# A nanobody against an Acinetobacter DUF2158 protein

The target, a DUF2158 domain-containing protein from Acinetobacter: MGIQAEVSFQPGDVVKLKSGGVKMTVSHQTSADSYFCVWFNKNDDLQSTTVKVNVLEACKEPERSQAAPLKTQHSW

The starting nanobody: QVQLVESGGGLVQAGGTLKLSCAASGSGFNLNVAAWYRQAPGKQRELVASILGYDNINYADSVKGRFTISKDNAENTLYLRMNSLKPEDTAVYYCKALEPYRGGGELYWGQGTQVTVSS

Co-folded model of the target and the binder:
């Protein structure tokens, strides 16, 4: 709703390339327009890449869960 | 140069508890992207537990409810608390974590710590 703001992501957001591909988790911002993203491949190996924001889109979930369980037992 | 050093392994009786540590040395270690793997003799390495971002924590089915991954950013240390240990948990345990830097990041492996669970 409302006028579109510039797209940005937060650590933990799930994204994918606008062209398609695997879902990735945003690790951190590497520059004004780029994010380091991580995912597990078919062999459970952790993979990573740096991607510009303009080729990423958020992965939509059909329904947002109710308040999550206490998942933030660790600090960052 | 980042190094990850695991510790806390050892010999324990089935049903016992161990807490593994993975200490990161060097600059700017990002424990928001980290994982524990294990490799038993003659088997492929398998993912045990992971943290991807600040609230995406996952466990292998074989360890759910028994193992807990956690971190302490002040001490720059990743942990794996292992309860109700079984002989099947015998393996070398490795940590893997992200070092973020300007323009990207790099994933590093530790050298491993042996966990042996006797029946």
């Amino acid at each position: 709703m409302g006028i579109q703001a510039e797209v940005s992501f937060q650590p933990g957001d799930v994204v994918k390339l606008k062209s398609g591909g695997v879902k990735m988790t945003v690790s951190h911002q590497t520059s004004a327009d780029s994010y380091f993203c991580v995912w597990f491949n078919k062999n459970d190996d952790l993979q990573s890449t740096t991607v510009k924001v303009n080729v990423l889109e958020a992965c939509k979930e059909p329904e947002r869960s109710q308040a999550a369980p206490l998942k933030t037992q660790h600090s960052w | 140069q980042v190094q990850l050093v695991e510790s806390g392994g050892g010999l324990v009786q089935a049903g016992g508890t161990l807490k593994l540590s993975c200490a990161a040395s060097g600059s700017g270690f990002n424990l928001n992207v980290a994982a524990w793997y294990r490799q038993a003799p003659g088997k492929q390495r398998e993912l045990v537990a992971s943290i991807l971002g600040y609230d995406n924590i996952n466990y292998a089915d074989s360890v759910k409810g028994r193992f807990t991954i956690s971190k302490d950013n002040a001490e720059n240390t990743l942990y794996l608390r292992m309860n109700s240990l079984k002989p099947e948990d015998t393996a070398v345990y490795y940590c893997k974590a992200l070092e973020p830097y300007r323009g990207g990041g790099e994933l590093y492996w530790g050298q491993g710590t042996q966990v042996t669970v006797s029946s």

The site lies on the target's β-strands and includes T25, S27, H28, F36, V38, F40, D44 and L46. The nanobody meets it with all three binding loops (CDRs) and with framework residues Y37 and L47. Numbering is sequential along each chain, and every edit is to the nanobody. All structures and changes in binding described here are predictions, not measurements.

## 1. N30K and L98R

N30 in CDR1 grazes the target's S27, and L98 in CDR3 rests on its F36. Introduce N30K and L98R, and predicted binding declines. The mutant has no reliable pose. Arginine may be a poor substitute for leucine against an aromatic ring, though the lysine could also be responsible.

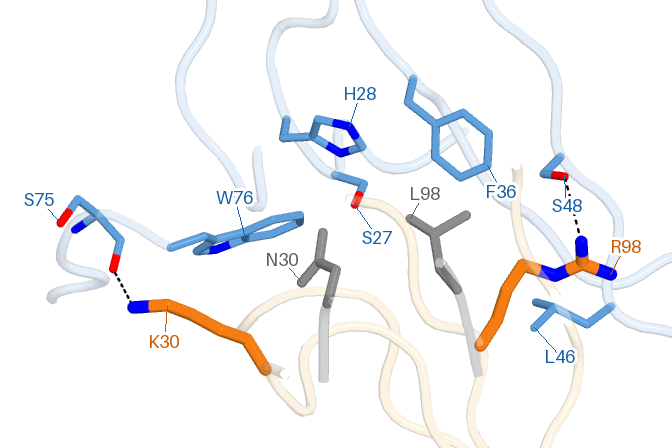
N30K and L98R near the target's S27, H28 and F36, with old side chains gray, new ones orange and target residues blue. Only one of the repeated predictions is pictured each time, with dashes for its possible hydrogen bonds; the description keeps to bonds found in a majority of the models.

## 2. G53I and G105Q

G53 in CDR2 brushes the target's G12 and T25, while G105 in CDR3 brushes its F36. According to the structural model, G53I with G105Q decreases binding. No convincing complex emerges. Losing either glycine could restrict a loop's shape.

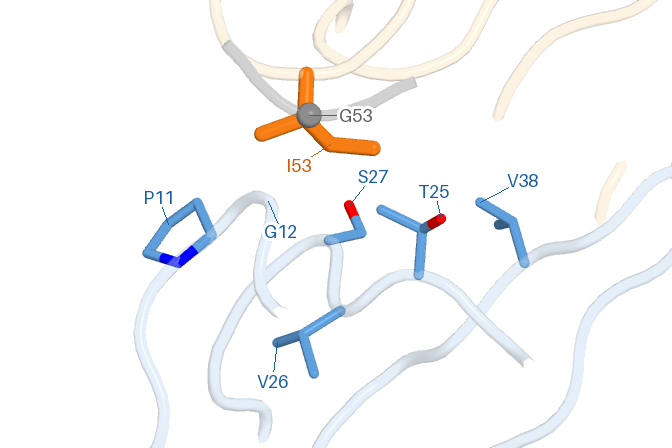
G53I beside the target's G12, T25 and S27.

## 3. V33I and G53S

Here V33I and G53S are examined. V33 in CDR1 lies against the target's S27 and V38, and G53 skims its G12 and T25. Predicted binding is enhanced, and this mutant becomes the running best. I33 keeps both partners, perhaps filling the space better with its extra carbon, while S53 grazes only G12. The nanobody's L107 also gains packing against the target's Q47 and S48.

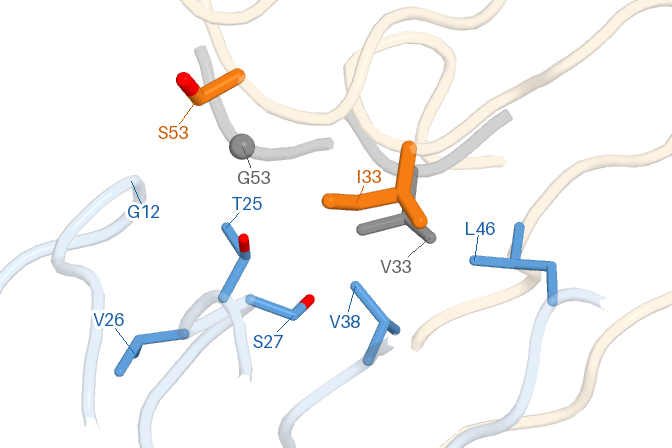
V33I and G53S with the target's G12, T25, S27 and V38.

## 4. G103L and G104N

In CDR3, G103 lightly touches the target's T30 and T50, and the G104 backbone hydrogen-bonds to its H28. Our model suggests that G103L with G104N severely hinders recognition. The pose becomes uncertain. Glycine permits backbone angles that other residues disfavor, and this loop may need them.

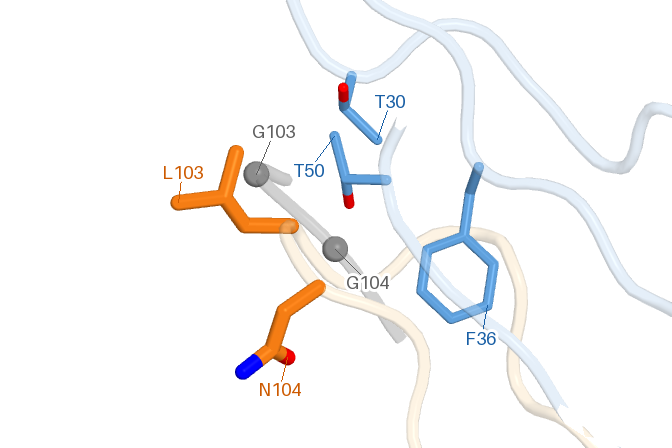
G103L and G104N, laid onto the earlier pose, near the target's T30, F36 and T50.

## 5. S50T and Y101F

S50 in CDR2 sits against the target's F40, and Y101 in CDR3 grazes its H28. Make the edits S50T and Y101F, and predicted binding falls sharply. No dependable pose remains. Threonine's added methyl may crowd F40, but the loss of the tyrosine hydroxyl could matter too.

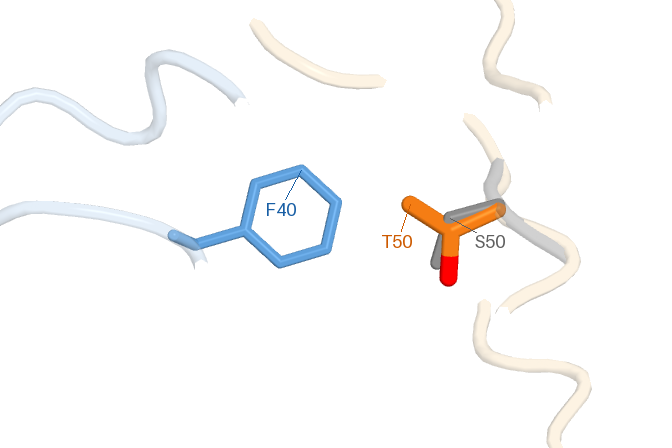
S50T, laid onto the earlier pose, beside the target's F40.

## 6. S50P and G104A

S50P replaces the serine on the target's F40, and G104A the glycine bonded to its H28. According to the structural model, the pair greatly decreases binding. The nanobody cannot be placed with confidence. Proline may distort the backbone at 50, and even a methyl may be too much at 104.

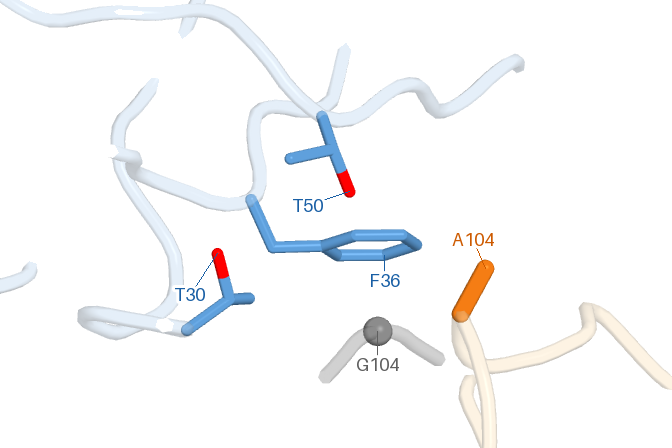
G104A, laid onto the earlier pose, near the target's T30, F36 and T50.

## 7. N30D and P100R

Here N30D and P100R are examined. In the running best, N30 and P100 only brush the target's S27 and H28, respectively. Modelled binding is enhanced, and both edits are carried forward. D30 still grazes S27, whereas R100 packs against H28. Arginine's long side chain plausibly covers more of the histidine ring, although aspartate's share is unknown.

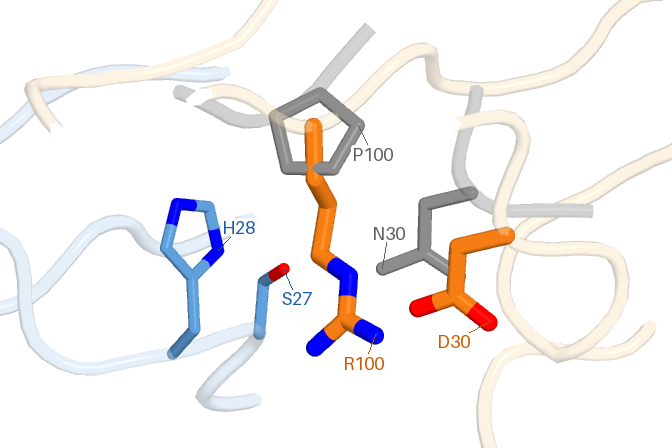
N30D and P100R beside the target's S27 and H28.

## 8. S53F and G103S

S53 skims the target's G12, and G103 its T30 and T50. Our model suggests that S53F with G103S leaves recognition about the same, so the running best stands. F53 spreads over the target's P11, G12, T25 and S27, while S103 keeps glycine's light contacts. There is evidently room for a ring at 53, but the added contact brings this pair no net gain.

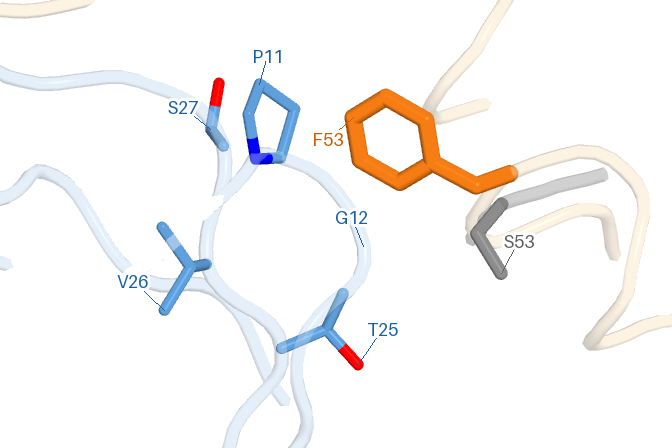
S53F against the target's P11, G12, T25 and S27.

## 9. S53T and G104H

S53 lies at the edge of the target's G12, and G104 bonds to its H28. Introduce S53T and G104H, and the prediction is a steep decline in binding. T53 gains a hydrogen bond to the G12 backbone, but H104 merely grazes H28 and T30, and the nanobody's L52 loses its packing on the target's T25. The missing backbone bond at 104 is a likely contributor.

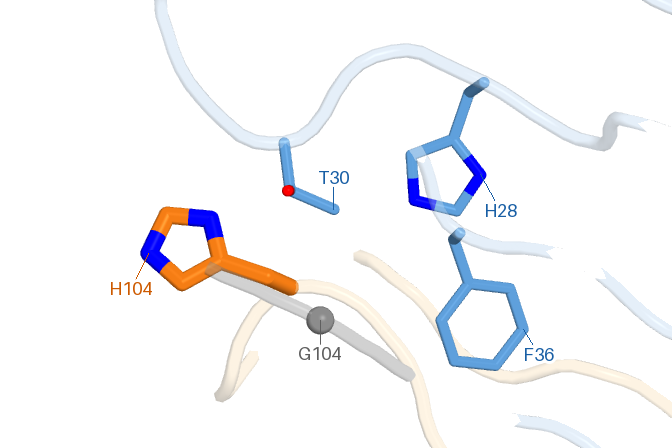
G104H near the target's H28, T30 and F36.

## 10. R100P and L107F

In CDR3, R100 rests on the target's H28, and L107 on its L46 and Q47. According to the structural model, R100P with L107F decreases binding. P100 still packs against H28, and F107 meets the target's V38, L46 and S48. The nanobody's Y37 and K96 lose hydrogen bonds to the L46 backbone. The cost could lie in those bonds or in giving up arginine.

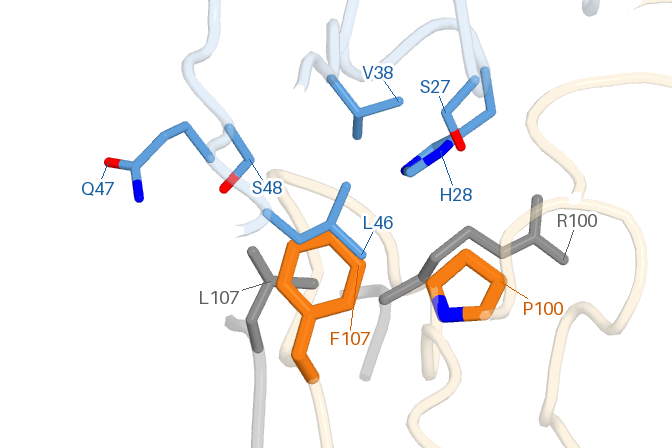
R100P and L107F with the target's H28, V38, L46 and S48.

## 11. I33F and G104W

Here I33F and G104W are examined, replacing the isoleucine on the target's S27 and V38 and the glycine bonded to its H28. Predicted binding is greatly diminished. No credible pose is found. Either ring could be too bulky, and every mutant so far that alters G104 has fared badly.

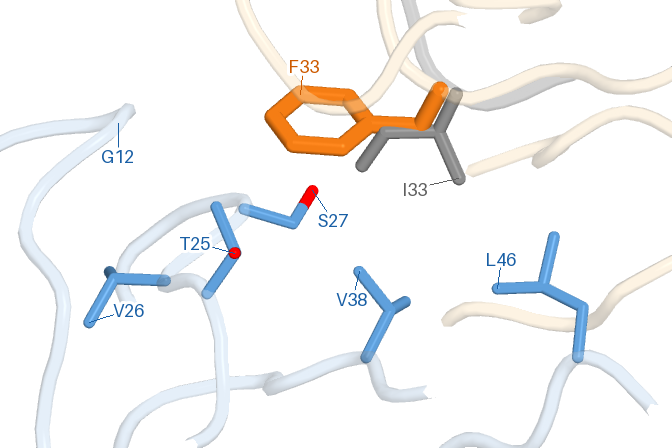
I33F near the target's T25, S27 and V38.

## 12. L52Y and G105I

L52 in CDR2 lies across the target's T25 and F40, and G105 previously grazed its F36. Our model suggests that L52Y with G105I strongly hinders recognition. The complex has no trustworthy pose. Tyrosine may overfill leucine's space, or isoleucine may stiffen the glycine-rich part of CDR3.

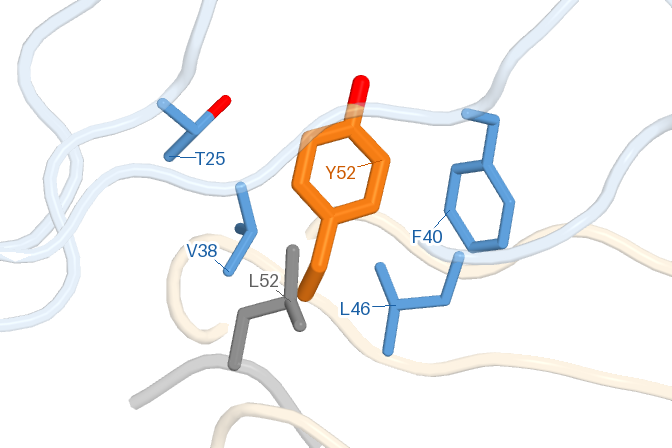
L52Y near the target's T25, V38 and F40.

## 13. I33V and S53G

I33 contacts the target's S27 and V38, and S53 brushes its G12. Restore the starting residues with I33V and S53G, and predicted binding drops sharply. V33 holds V38 but loses S27, while G53 grazes G12 and T25. This supports the value of I33 and S53 as a pair, without separating their roles.

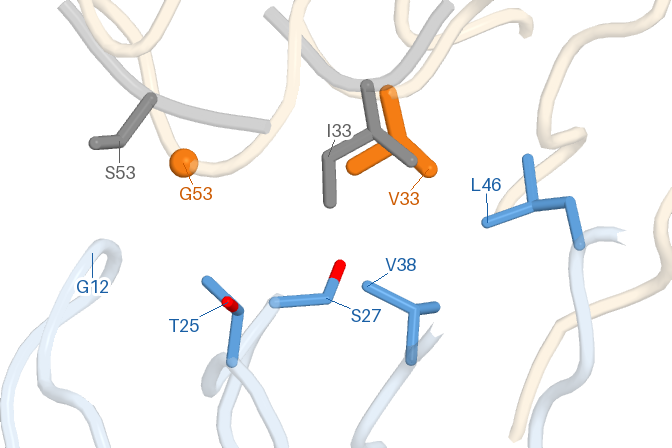
I33V and S53G with the target's G12, T25, S27 and V38.

## 14. D55G and N56S

In CDR2, D55 has no lasting target contact, and N56 just reaches the target's T25. According to the structural model, D55G with N56S decreases binding. Neither new residue makes steady contact, the pose shifts, and the nanobody's L52 comes off T25. The original residues may help by holding the loop in shape.

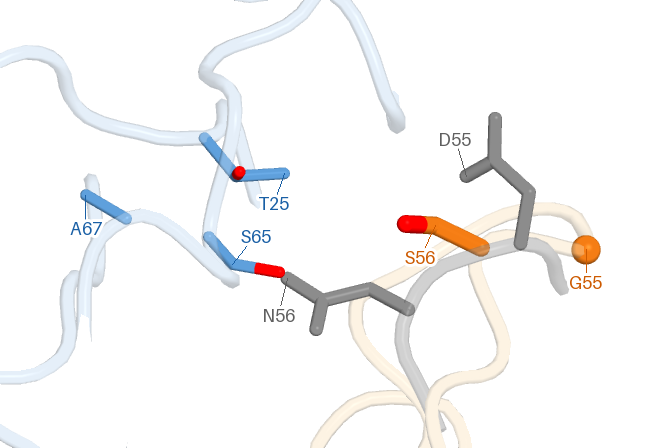
D55G and N56S near the target's T25, S65 and A67.

## 15. Y101N and E106D

Here Y101N and E106D are examined. The Y101 backbone now hydrogen-bonds to the target's H28, and E106 in CDR3 skims its F36. Modelled binding is diminished. Both new residues lose steady contact, although the nanobody's G103 gains a backbone hydrogen bond to the target's T50. Since asparagine offers the same backbone groups as tyrosine, the loop has probably rearranged.

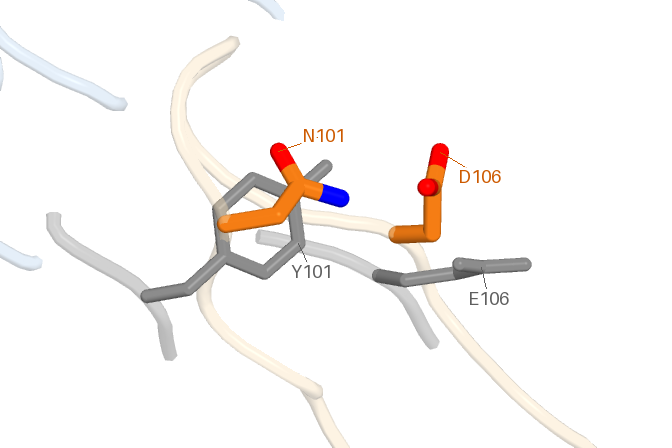
Y101N and E106D, with no target residue close enough to be drawn.

## 16. Y54R and L107F

Y54 in CDR2 makes no steady target contact, while L107 rests on the target's L46 and Q47. Our model suggests that Y54R with L107F enhances recognition, and both edits are kept. F107 spans the target's V38, L46, Q47 and S48, while R54 has no steady partner.

The nanobody's Y37 and K96 lose their bonds to the L46 backbone, as in mutant 10, so that loss need not be decisive. The ring's broader packing may pay off when R100 is retained, but R54 could also contribute in a way the contacts do not explain.

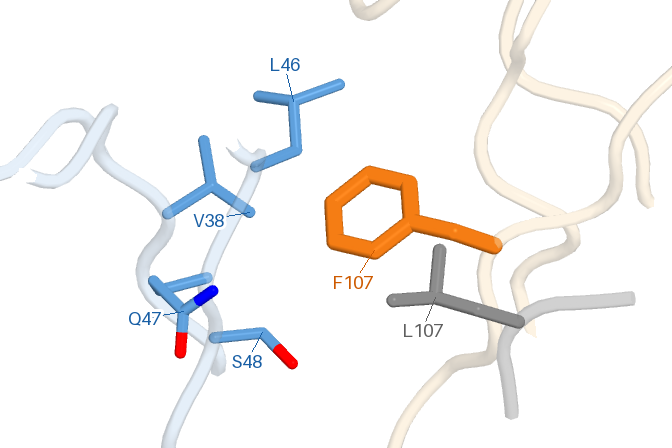
L107F against the target's V38, L46, Q47 and S48.

## What the target asks of a binder

The best design carries N30D, V33I, G53S, Y54R, P100R and L107F. It is predicted to bind far better than the starting nanobody, with moderate confidence in its interface.

Its sequence: QVQLVESGGGLVQAGGTLKLSCAASGSGFDLNIAAWYRQAPGKQRELVASILSRDNINYADSVKGRFTISKDNAENTLYLRMNSLKPEDTAVYYCKALERYRGGGEFYWGQGTQVTVSS

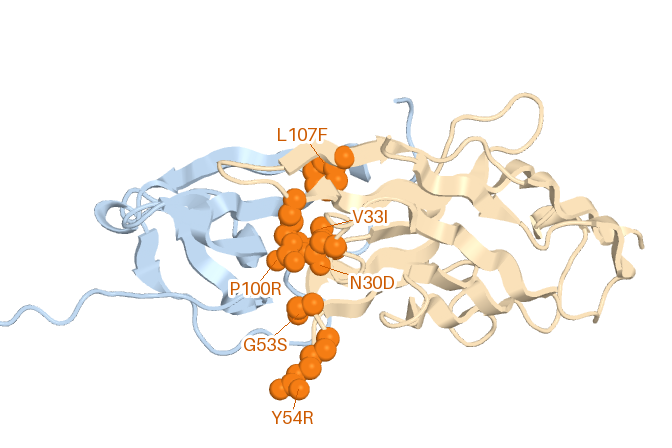
The final complex, with the target pale blue, the nanobody pale orange and side chains that differ from the start as orange spheres.

The predictions favor nonpolar cover for the target's strands: I33 on S27 and V38, L52 on T25 and F40, L98 on F36, and F107 over V38 and L46 to S48. A small serine at 50 and framework L47 also meet the target's F40. The nanobody's K96 packs on the target's L46, and its Y37 bonds to the D44 backbone.

At the target's H28, they favor arginine at 100 and backbone hydrogen bonds from Y101 and G104. They also favor keeping S53 with I33 and retaining D55 and N56. D30 and R54 accompany gains but have no clear contact role.

The predictions weigh most consistently against replacing G104, and also against replacing S50, Y101 or G105, enlarging 33 or 52 to a ring, or putting arginine at 98. Because every mutant carries paired edits, each single-position preference remains an inference.